# A nanobody interface with a ferritin-like domain-containing protein

Target, from Candidatus Epulonipiscium sp.: MQEQNIKLFQEAINEQYEAIKYYGDMKKQTKDSNNIAVIDQIQKDKMKHMNVLQEIYAFYKGIHHQPILQTERTYKKRFIEEVEESLFHEGKNLKFYQSIYFGSTYAPIRDRLHDLLLDLNQHTNWLTYMYAKEINR

Starting nanobody binder: QVQLVESGGGLVQAGGSLRLSCAASGSVSSNNRMGWYRQAPGKQRELVAAIGPLGLITYADSVKGRFTISRDNAKNTVYLQMNSLKPGDTAVYYCNLNVFPFYRVTSYWGQGTQVTVSS

Predicted structure:
């Protein structure tokens, strides 16, 4: 990773740190135990992904990247609006990681990034189902 | 740097109608949440209606069937058609725009427009 991709990995780690916070907060906005379990699993997967990204970053840089949480005050919204926003966030996130994946030529790192992409796609499926359930309440 | 310009407020008799509009100026991404909130004296600002980044439309229960939100994406403009107005709809109505840089939200608000419904 001699490339310009060092900055992309720093951004990826920062965004996973933000995602962990985001889903932690989203989990508190519903009392549906099935929704909580799904959101909790997504949050755990984001923690796993952040660890993967930190290991790759440290492989090339010798140190971990210190992430920064940027928390902004938001207006009060209904849970279904939060589910819609999460789908939008995950769609952008998938495209971002796809660009990192295509920039990787070292097979062990590429394979780990591929597993991350599969998880992101599955998260979108779960959130889509959650949305369909919420719109019919 | 985004500015929101509201119009269409005013004084109206109960049972009447008003149409609010809000135009967003500046560089606005196409995927956003736009909508209307209102605040009556002594009350908290509450959602009236919004259109989300993937097209979800939400209404407050108190306005369902009476208010209709719509958006003209080419003009970055959101409209609120308010029919069958009641004195309880009296409030300052604020336009809201939320944009989503990844897992974050940046919110913009208009200055507000007064809607007064007389009996």
């Amino acid at each position: 990773m001699q490339e310009q991709n060092i900055k992309l990995f720093q951004e990826a780690i920062n965004e996973q740190y933000e995602a962990i916070k985001y889903y932690g907060d989203m989990k508190k906005q519903t009392k549906d135990s099935n929704n909580i379990a799904v959101i909790d699993q997504i949050q755990k997967d984001k923690m796993k992904h952040m660890n993967v990204l930190q290991e790759i970053y440290a492989f090339y840089k010798g140190i971990h990247h210190q992430p920064i949480l940027q928390t902004e005050r938001t207006y009060k919204k209904r849970f279904i609006e939060e589910v819609e926003e999460s789908l939008f966030h995950e769609g952008k996130n998938l495209k971002f990681y796809q660009s990192i994946y295509f920039g990787s030529t070292y097979a062990p790192i590429r394979d780990r990034l591929h597993d991350l992409l599969l998880d992101l796609n599955q998260h979108t499926n779960w959130l889509t189902y959650m949305y369909a359930k919420e719109i019919n309440r | 740097q985004v500015q929101l310009v509201e119009s269409g407020g005013g004084l109206v008799q109960a049972g009447g109608s008003l149409r609010l509009s809000c135009a967003a100026s500046g560089s606005v991404s196409s995927n956003n949440r736009m909508g209307w909130y209102r605040q009556a004296p002594g009350k908290q600002r509450e959602l009236v209606a919004a259109i989300g980044p993937l097209g979800l439309i939400t209404y407050a229960d108190s306005v369902k069937g009476r208010f209709t939100i719509s958006r003209d994406n080419a003009k970055n403009t959101v409209y609120l058609q308010m029919n069958s107005l009641k004195p309880g709809d009296t409030a300052v109505y604020y336009c809201n725009l939320n944009v989503f840089p990844f897992y974050r939200v940046t919110s913009y608000w208009g200055q507000g427009t007064q809607v007064t419904v007389s009996s």

The site was a largely helical surface, rich in glutamate, bordered by a loop spanning target residues 70 to 78. The binder's three complementarity-determining regions (CDRs) all reached it. CDR1 and CDR2 lay along target Glu81, Glu84, Glu85 and Phe88, while CDR3 extended past target His89 towards Glu15 and Tyr22. Framework residues met the target loop. Numbering was sequential along each chain and followed no antibody scheme.

All structures and binding effects were computed, not measured. Each candidate carried two binder mutations and was compared with the baseline, the best design up to that point.

## Target Phe88 and the adjoining helical surface

The first candidate combined Thr58Gly and Phe100Gln. In CDR2, Thr58 had hydrogen-bonded to target Glu81; in CDR3, Phe100 had rested against target Glu85, Phe88 and His89. The candidate was predicted to perform far worse than the starting design. It could not be placed reliably on the target. Loss of the hydroxyl, the aromatic ring or both may have been responsible.

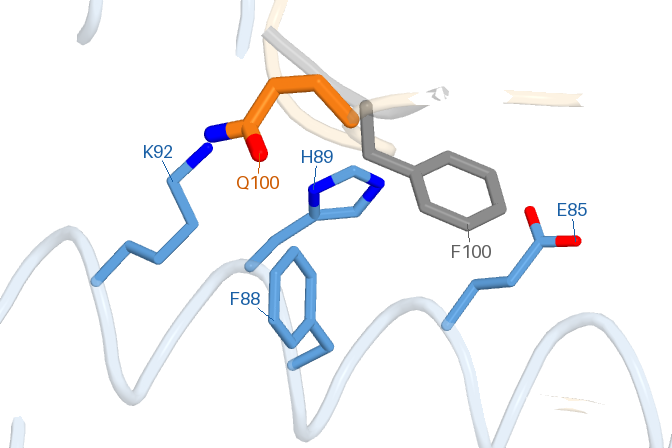
Phe100Gln is overlaid on the earlier pose near target Glu85, Phe88, His89 and Lys92, with the old side chain gray, the new one orange and target residues blue. Dashes in these pictures mark polar contacts in a single prediction; the text goes by what most predictions agree on, which may be fewer bonds.

Asn96Met was paired with Phe100Tyr, changing a CDR3 residue with no stable target contact and the same aromatic ring. Together they produced a predicted gain in binding and entered the baseline. Met96 made no stable contact either, and Tyr100 kept the phenylalanine's partners, including a backbone hydrogen bond to target Lys92. Elsewhere, binder Arg33 met target Lys77 and binder Tyr37 bonded to the backbone of target Lys76. Contacts at the mutated positions did not explain the gain.

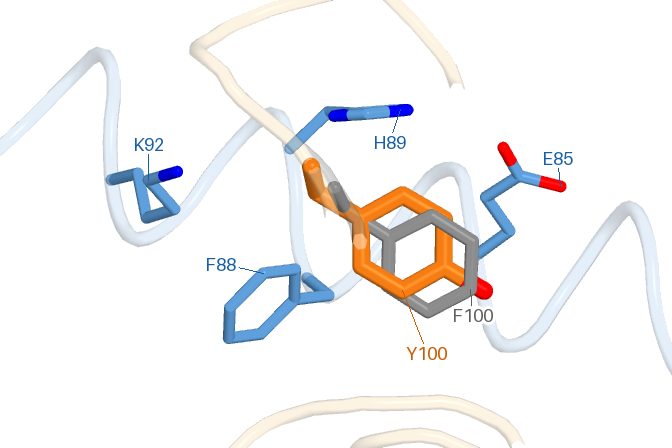
Phe100Tyr is shown with target Glu85, Phe88, His89 and Lys92.

Asn31Ser and Pro53Ser replaced two residues lying against target Phe88, with the proline also touching target Glu84. This candidate was expected to bind far worse. No dependable binding geometry emerged. Proline supplies both a nonpolar surface and a constrained backbone, so serine may have loosened CDR2.

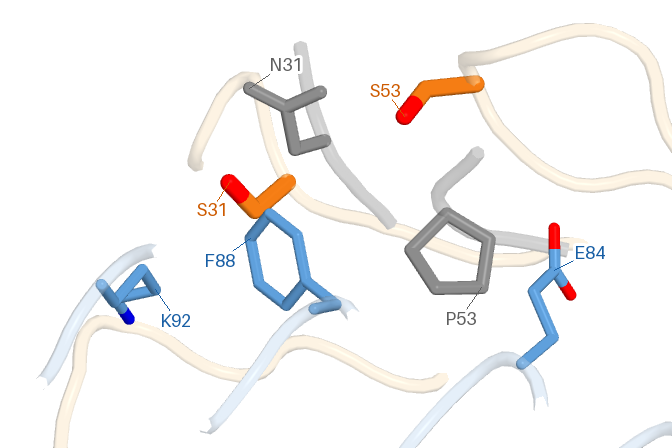
Pro53Ser and Asn31Ser are overlaid on the earlier pose near target Glu84, Phe88 and Lys92.

Gly52Thr accompanied Tyr103His. Gly52 had only grazed target Glu84, whereas Tyr103 had nestled among target Glu18, Ala19, Tyr22, His89 and Asn93, hydrogen-bonding to Lys46 and Glu90. Judged against the baseline, the pair conferred greatly diminished predicted binding. The binder shifted, with Thr52 bonding to target Glu84 and His103 touching only target Tyr22 and Asp25. The smaller ring probably could not bridge the helices as tyrosine had.

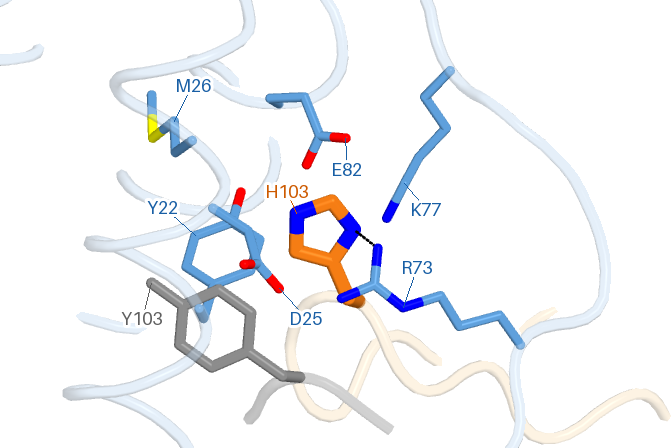
Tyr103His is shown near target Tyr22, Asp25 and Met26, with the old binder overlaid on the new pose.

Leu54Asn and Tyr103Asn changed that tyrosine again, along with a CDR2 leucine that had touched target Glu84 and Phe88. In the computation, the candidate performed far worse than the baseline. Its placement was uncertain, plausibly because two substantial packing groups had become short polar amides.

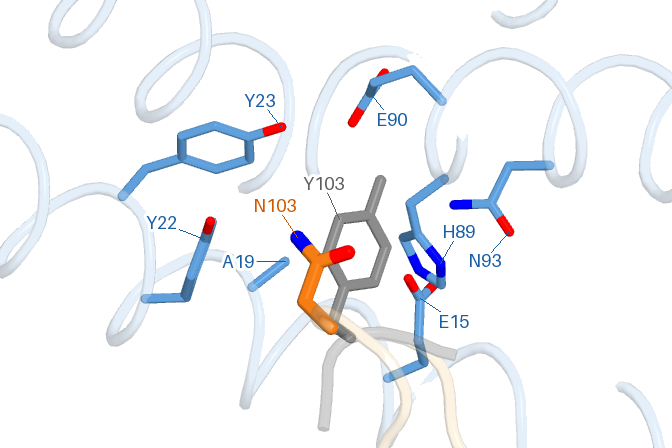
Tyr103Asn is shown with target Ala19, Tyr22, His89, Glu90 and Asn93.

## The flanks of CDR3 and the CDR1 edge

Phe102Gly was combined with Ser107Glu. Phe102 had contacted target Glu15 and Phe96, while Ser107 had no stable partner. Introduced into the baseline, the mutations produced a gain in modelled binding and were retained. Gly102 preserved a backbone hydrogen bond to target His89, and Glu107 lay against target Thr74 and bonded to the backbone of target Tyr75. The longer side chain may have secured the target loop, although removing the ring could also have helped.

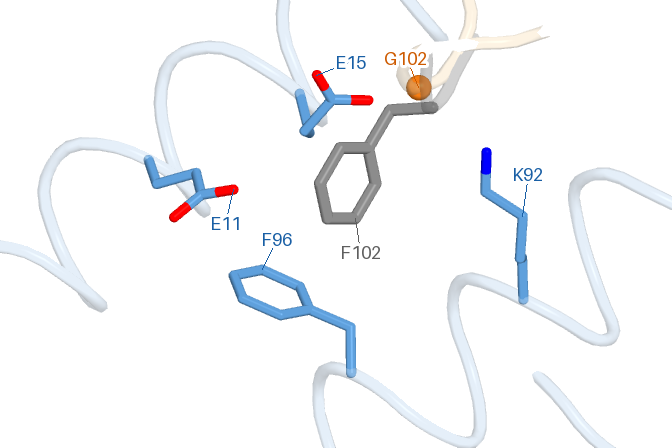
Phe102Gly is shown with target Glu11, Glu15, Lys92 and Phe96.

Gly55Asn and Arg104Thr followed. The Gly55 backbone had bonded to target Glu84, and Arg104 had touched target Glu18 and bonded to target Gln70. The prediction was for much weaker binding. The binder adopted a different pose, in which Asn55 had no stable partner and Thr104 merely brushed target Asn51. The CDR2 turn may have needed glycine's flexibility, or CDR3 the reach of arginine.

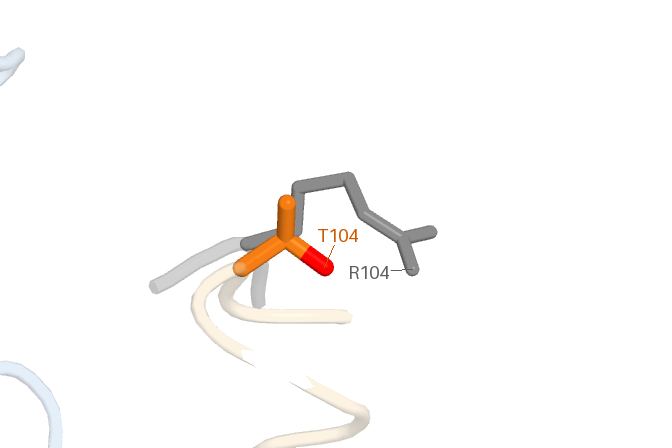
Arg104Thr is shown with the old binder overlaid on the new pose and no target residue close enough to draw.

Asn31Asp and Pro101Arg altered the CDR1 residue on target Phe88 and a CDR3 proline in marginal contact with target Glu15 and Lys92. Relative to the baseline, they conferred improved predicted binding and were carried forward. Asp31 stayed on Phe88 and added a salt bridge to Lys92, while Arg101 made no lasting contact. Binder Tyr100 exchanged its backbone bond to Lys92 for a hydrogen bond to target Glu85. The new charge pair was a likely, though not isolated, contributor.

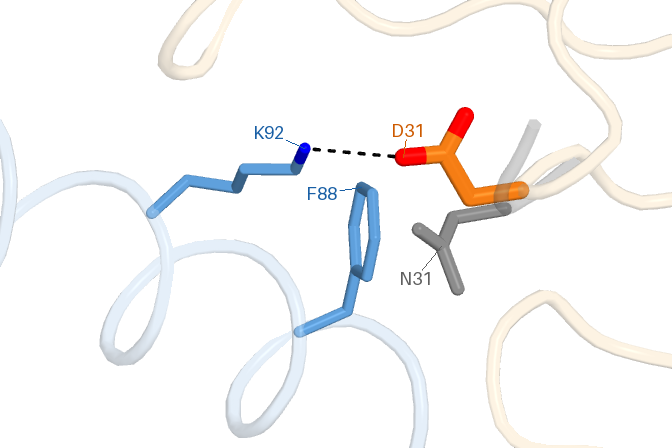
Asn31Asp is shown with target Phe88 and Lys92.

## Target Glu81 and the CDR3 contacts

Thr58Tyr and Tyr100Arg replaced the threonine bonded to target Glu81 and the ring on target Glu85, Phe88 and His89. Against the target, this candidate was predicted to perform far worse than the baseline. No reliable complex was obtained. Tyrosine may have been too large at position 58, and arginine a poor substitute for aromatic packing.

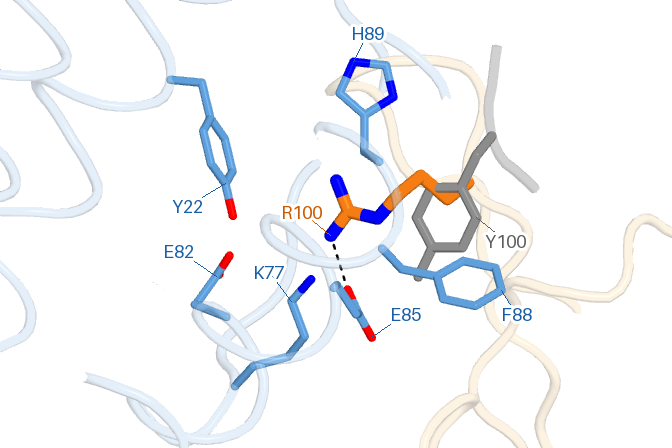
Tyr100Arg is shown with target Glu82, Glu85, Phe88 and His89.

Arg33Ser and Thr58Lys changed two partners of target Glu81, which had provided a salt bridge and a hydrogen bond, respectively. Their introduction produced a large loss in computed binding. The binder's position was unresolved, suggesting that a positive charge at position 58 could not replace the original arrangement around this carboxylate.

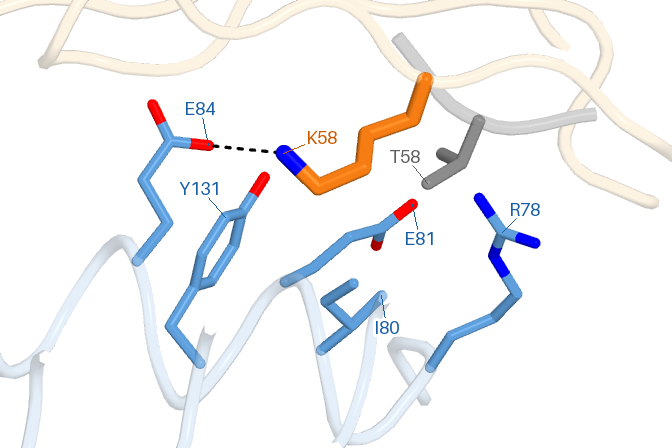
Thr58Lys is shown with target Arg78, Ile80, Glu81 and Glu84.

Gly102Phe and Glu107Ser restored two starting residues. Gly102 had bonded through its backbone to target His89, and Glu107 had engaged target Thr74 and Tyr75. This candidate was expected to bind worse than the baseline. Phe102 touched target Glu11, Glu15 and Phe96, and binder Arg101 gained a salt bridge to Glu11. However, Ser107 only skimmed the target loop, and binder Arg45 and Val105 lost contacts there. The hold on that loop appeared to matter more than the added helix contacts.

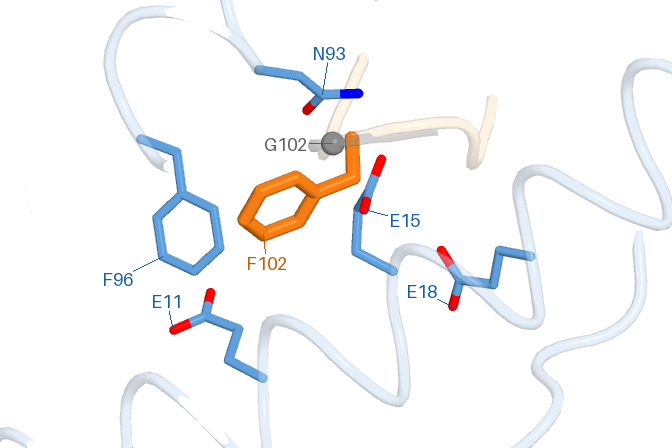
Gly102Phe is shown with target Glu11, Glu15 and Phe96.

## CDR2 and its neighbouring loops

Gly52Asp was paired with Leu56Trp. Gly52 had sat at the edge of target Glu84, and Leu56 had fitted among target Ile80, Glu81, Glu84 and Tyr131. Judged against the baseline, the pair conferred sharply diminished predicted binding. No convincing pose was found. Repulsion between carboxylates and crowding by the indole were both plausible causes.

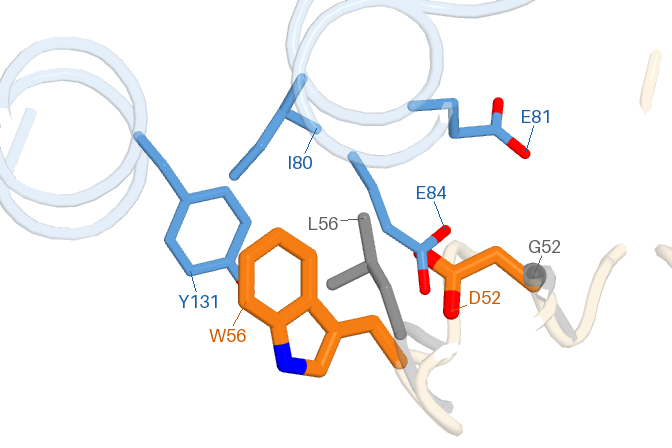
Leu56Trp and Gly52Asp are overlaid on the earlier pose near target Ile80, Glu81, Glu84 and Tyr131.

Leu56Phe and Tyr59Val changed the same leucine and a tyrosine whose backbone had bonded to target Arg78. The candidate's modelled performance was far below the baseline's. Val59 kept that bond, but Phe56 retained only target Glu84 and Tyr131, and framework hydrogen bonds to target Tyr75 and Lys76 disappeared. A flat ring may have fitted this recess less well than branched leucine.

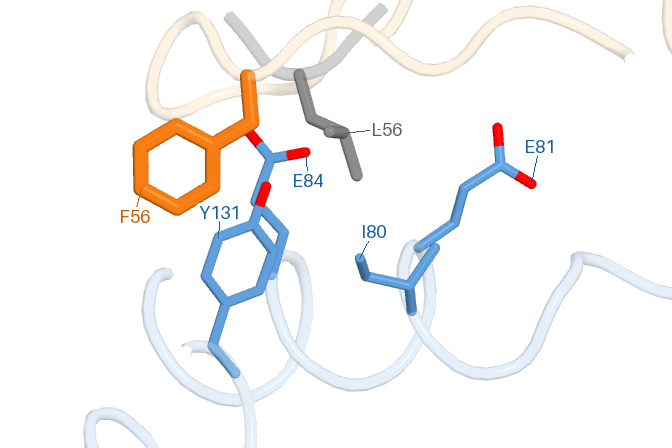
Leu56Phe is shown with target Ile80, Glu81, Glu84 and Tyr131.

Pro53Ala accompanied Tyr103Phe. Pro53 had lain against target Glu84 and Phe88, and Tyr103 had hydrogen-bonded to target Lys46, Glu90 and Asn93. In the baseline, these mutations produced a large predicted loss in binding. The complex could not be modelled with confidence. Phenylalanine lacks the hydroxyl needed for those bonds, but loss of the proline could equally have contributed.

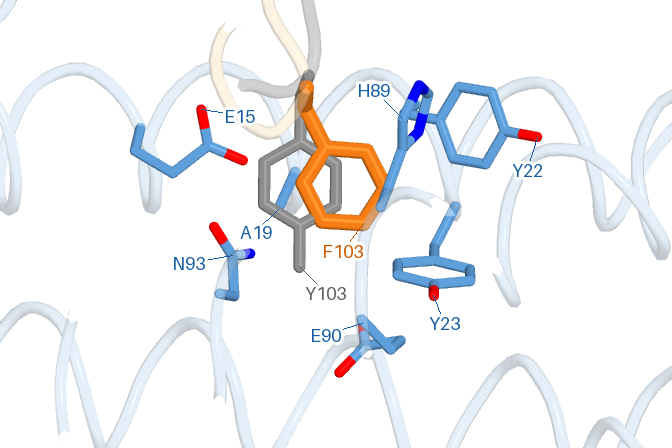
Tyr103Phe is shown with target Tyr22, His89, Glu90 and Asn93.

Tyr59Phe and Tyr100Leu altered the backbone partner of target Arg78 and the ring on target Glu85, Phe88 and His89. The candidate was predicted to bind worse. Phe59 preserved its backbone bond, whereas Leu100 still touched Glu85 and Phe88 but lost His89 and the hydrogen bond to Glu85. An aliphatic side chain seemed to replace the ring only in part.

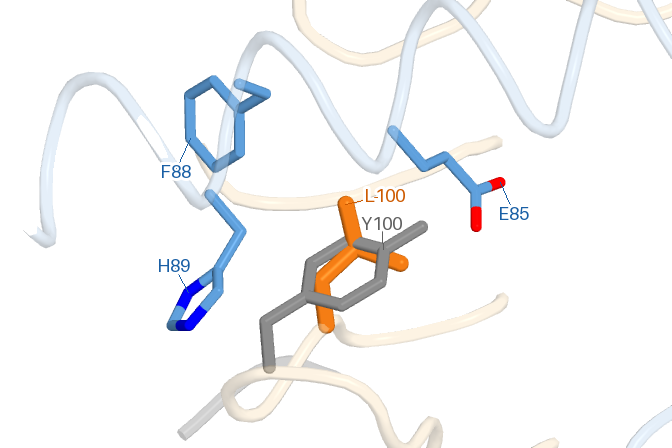
Tyr100Leu is shown with target Glu85, Phe88 and His89.

Asp31Glu and Leu56Trp enlarged the salt-bridge partner of target Lys92 and the leucine beside target Ile80 and Glu81. Compared with the baseline, they conferred much weaker computed binding. Glu31 kept the aspartate's contacts. Trp56 touched target Glu84, Leu87 and Tyr131 but left Ile80 and Glu81, and framework bonds to target Tyr75 and Lys76 were lost. The resemblance to Leu56Phe pointed to bulk at position 56 as the likelier cause.

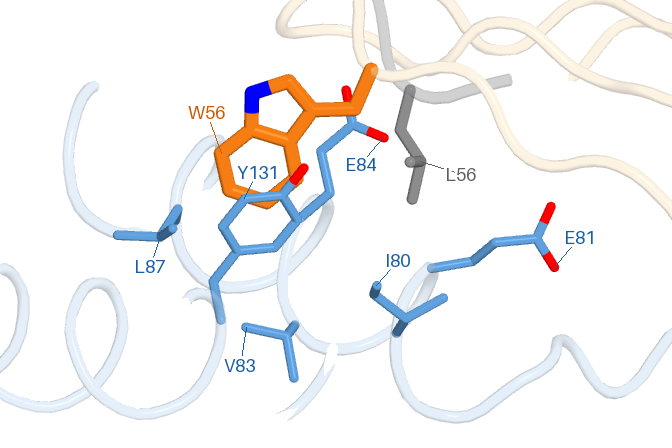
Leu56Trp is shown with target Ile80, Glu81, Glu84, Leu87 and Tyr131.

Pro53Thr and Gly102His replaced the proline on target Glu84 and Phe88 and the glycine bonded to target His89. The candidate was predicted to perform far worse than the baseline. It had no well-defined placement, like both earlier candidates lacking Pro53. Because position 102 had accommodated phenylalanine, the proline mutation was the stronger suspect.

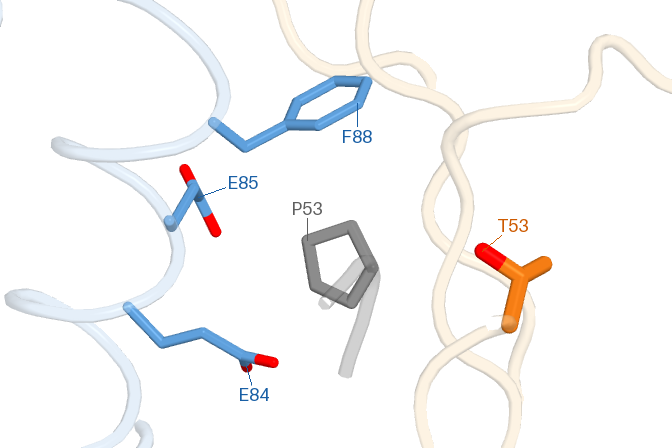
Pro53Thr is overlaid on the earlier pose near target Glu84, Glu85 and Phe88.

Arg33Trp and Arg104Ser replaced arginines that had formed salt bridges with target Glu81 and Glu15, respectively. Introduced into the baseline, they produced a large loss in expected binding. No trustworthy pose resulted, possibly because two positive charges facing an acidic surface had been removed at once.

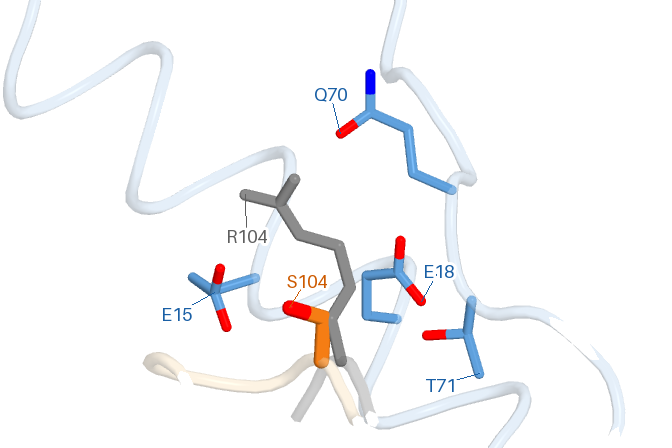
Arg104Ser is overlaid on the earlier pose near target Glu15, Glu18, Gln70 and Thr71.

## The interface as a whole

The best design carried Asn31Asp, Asn96Met, Phe100Tyr, Pro101Arg, Phe102Gly and Ser107Glu. It was predicted to bind far better than the starting nanobody, and its interface was modelled with confidence.

Final binder: QVQLVESGGGLVQAGGSLRLSCAASGSVSSDNRMGWYRQAPGKQRELVAAIGPLGLITYADSVKGRFTISRDNAKNTVYLQMNSLKPGDTAVYYCMLNVYRGYRVTEYWGQGTQVTVSS

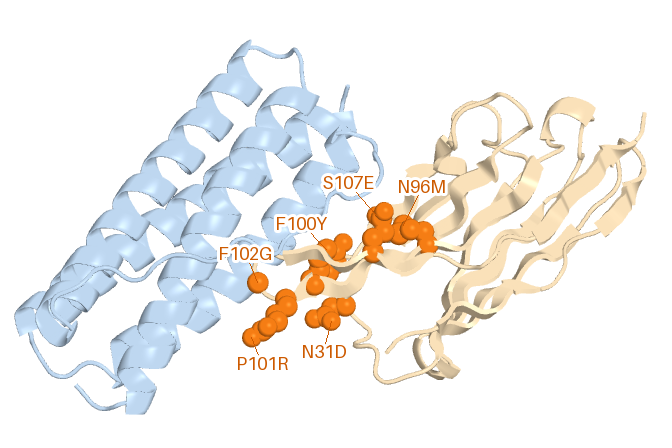
The final complex is shown with the target pale blue, the binder pale orange and side chains that differ from the start as orange spheres.

Because mutations came in pairs, preferences at single positions remained inferences. In CDR3, the predictions favored an aromatic ring at binder position 100, against target Phe88 and His89, and tyrosine at 103, where packing and hydrogen bonding coincided. In CDR2, they favored a compact turn around target Glu84, made of Gly52, Pro53, Leu54, Gly55 and Leu56, with the small hydroxyl-bearing Thr58 at target Glu81.

Around this core, the predictions favored matched charges: binder Arg33, Arg104 and Asp31 opposite target Glu81, Glu15 and Lys92, respectively. Binder Glu107, reaching the target loop, was preferred together with Gly102 in both directions of exchange. The changes to avoid, on these predictions, were aromatic bulk at binder position 56, a nonaromatic residue at 100, replacement of Pro53, Thr58 or Tyr103, enlargement of the CDR2 glycines and removal of the salt-bridging arginines.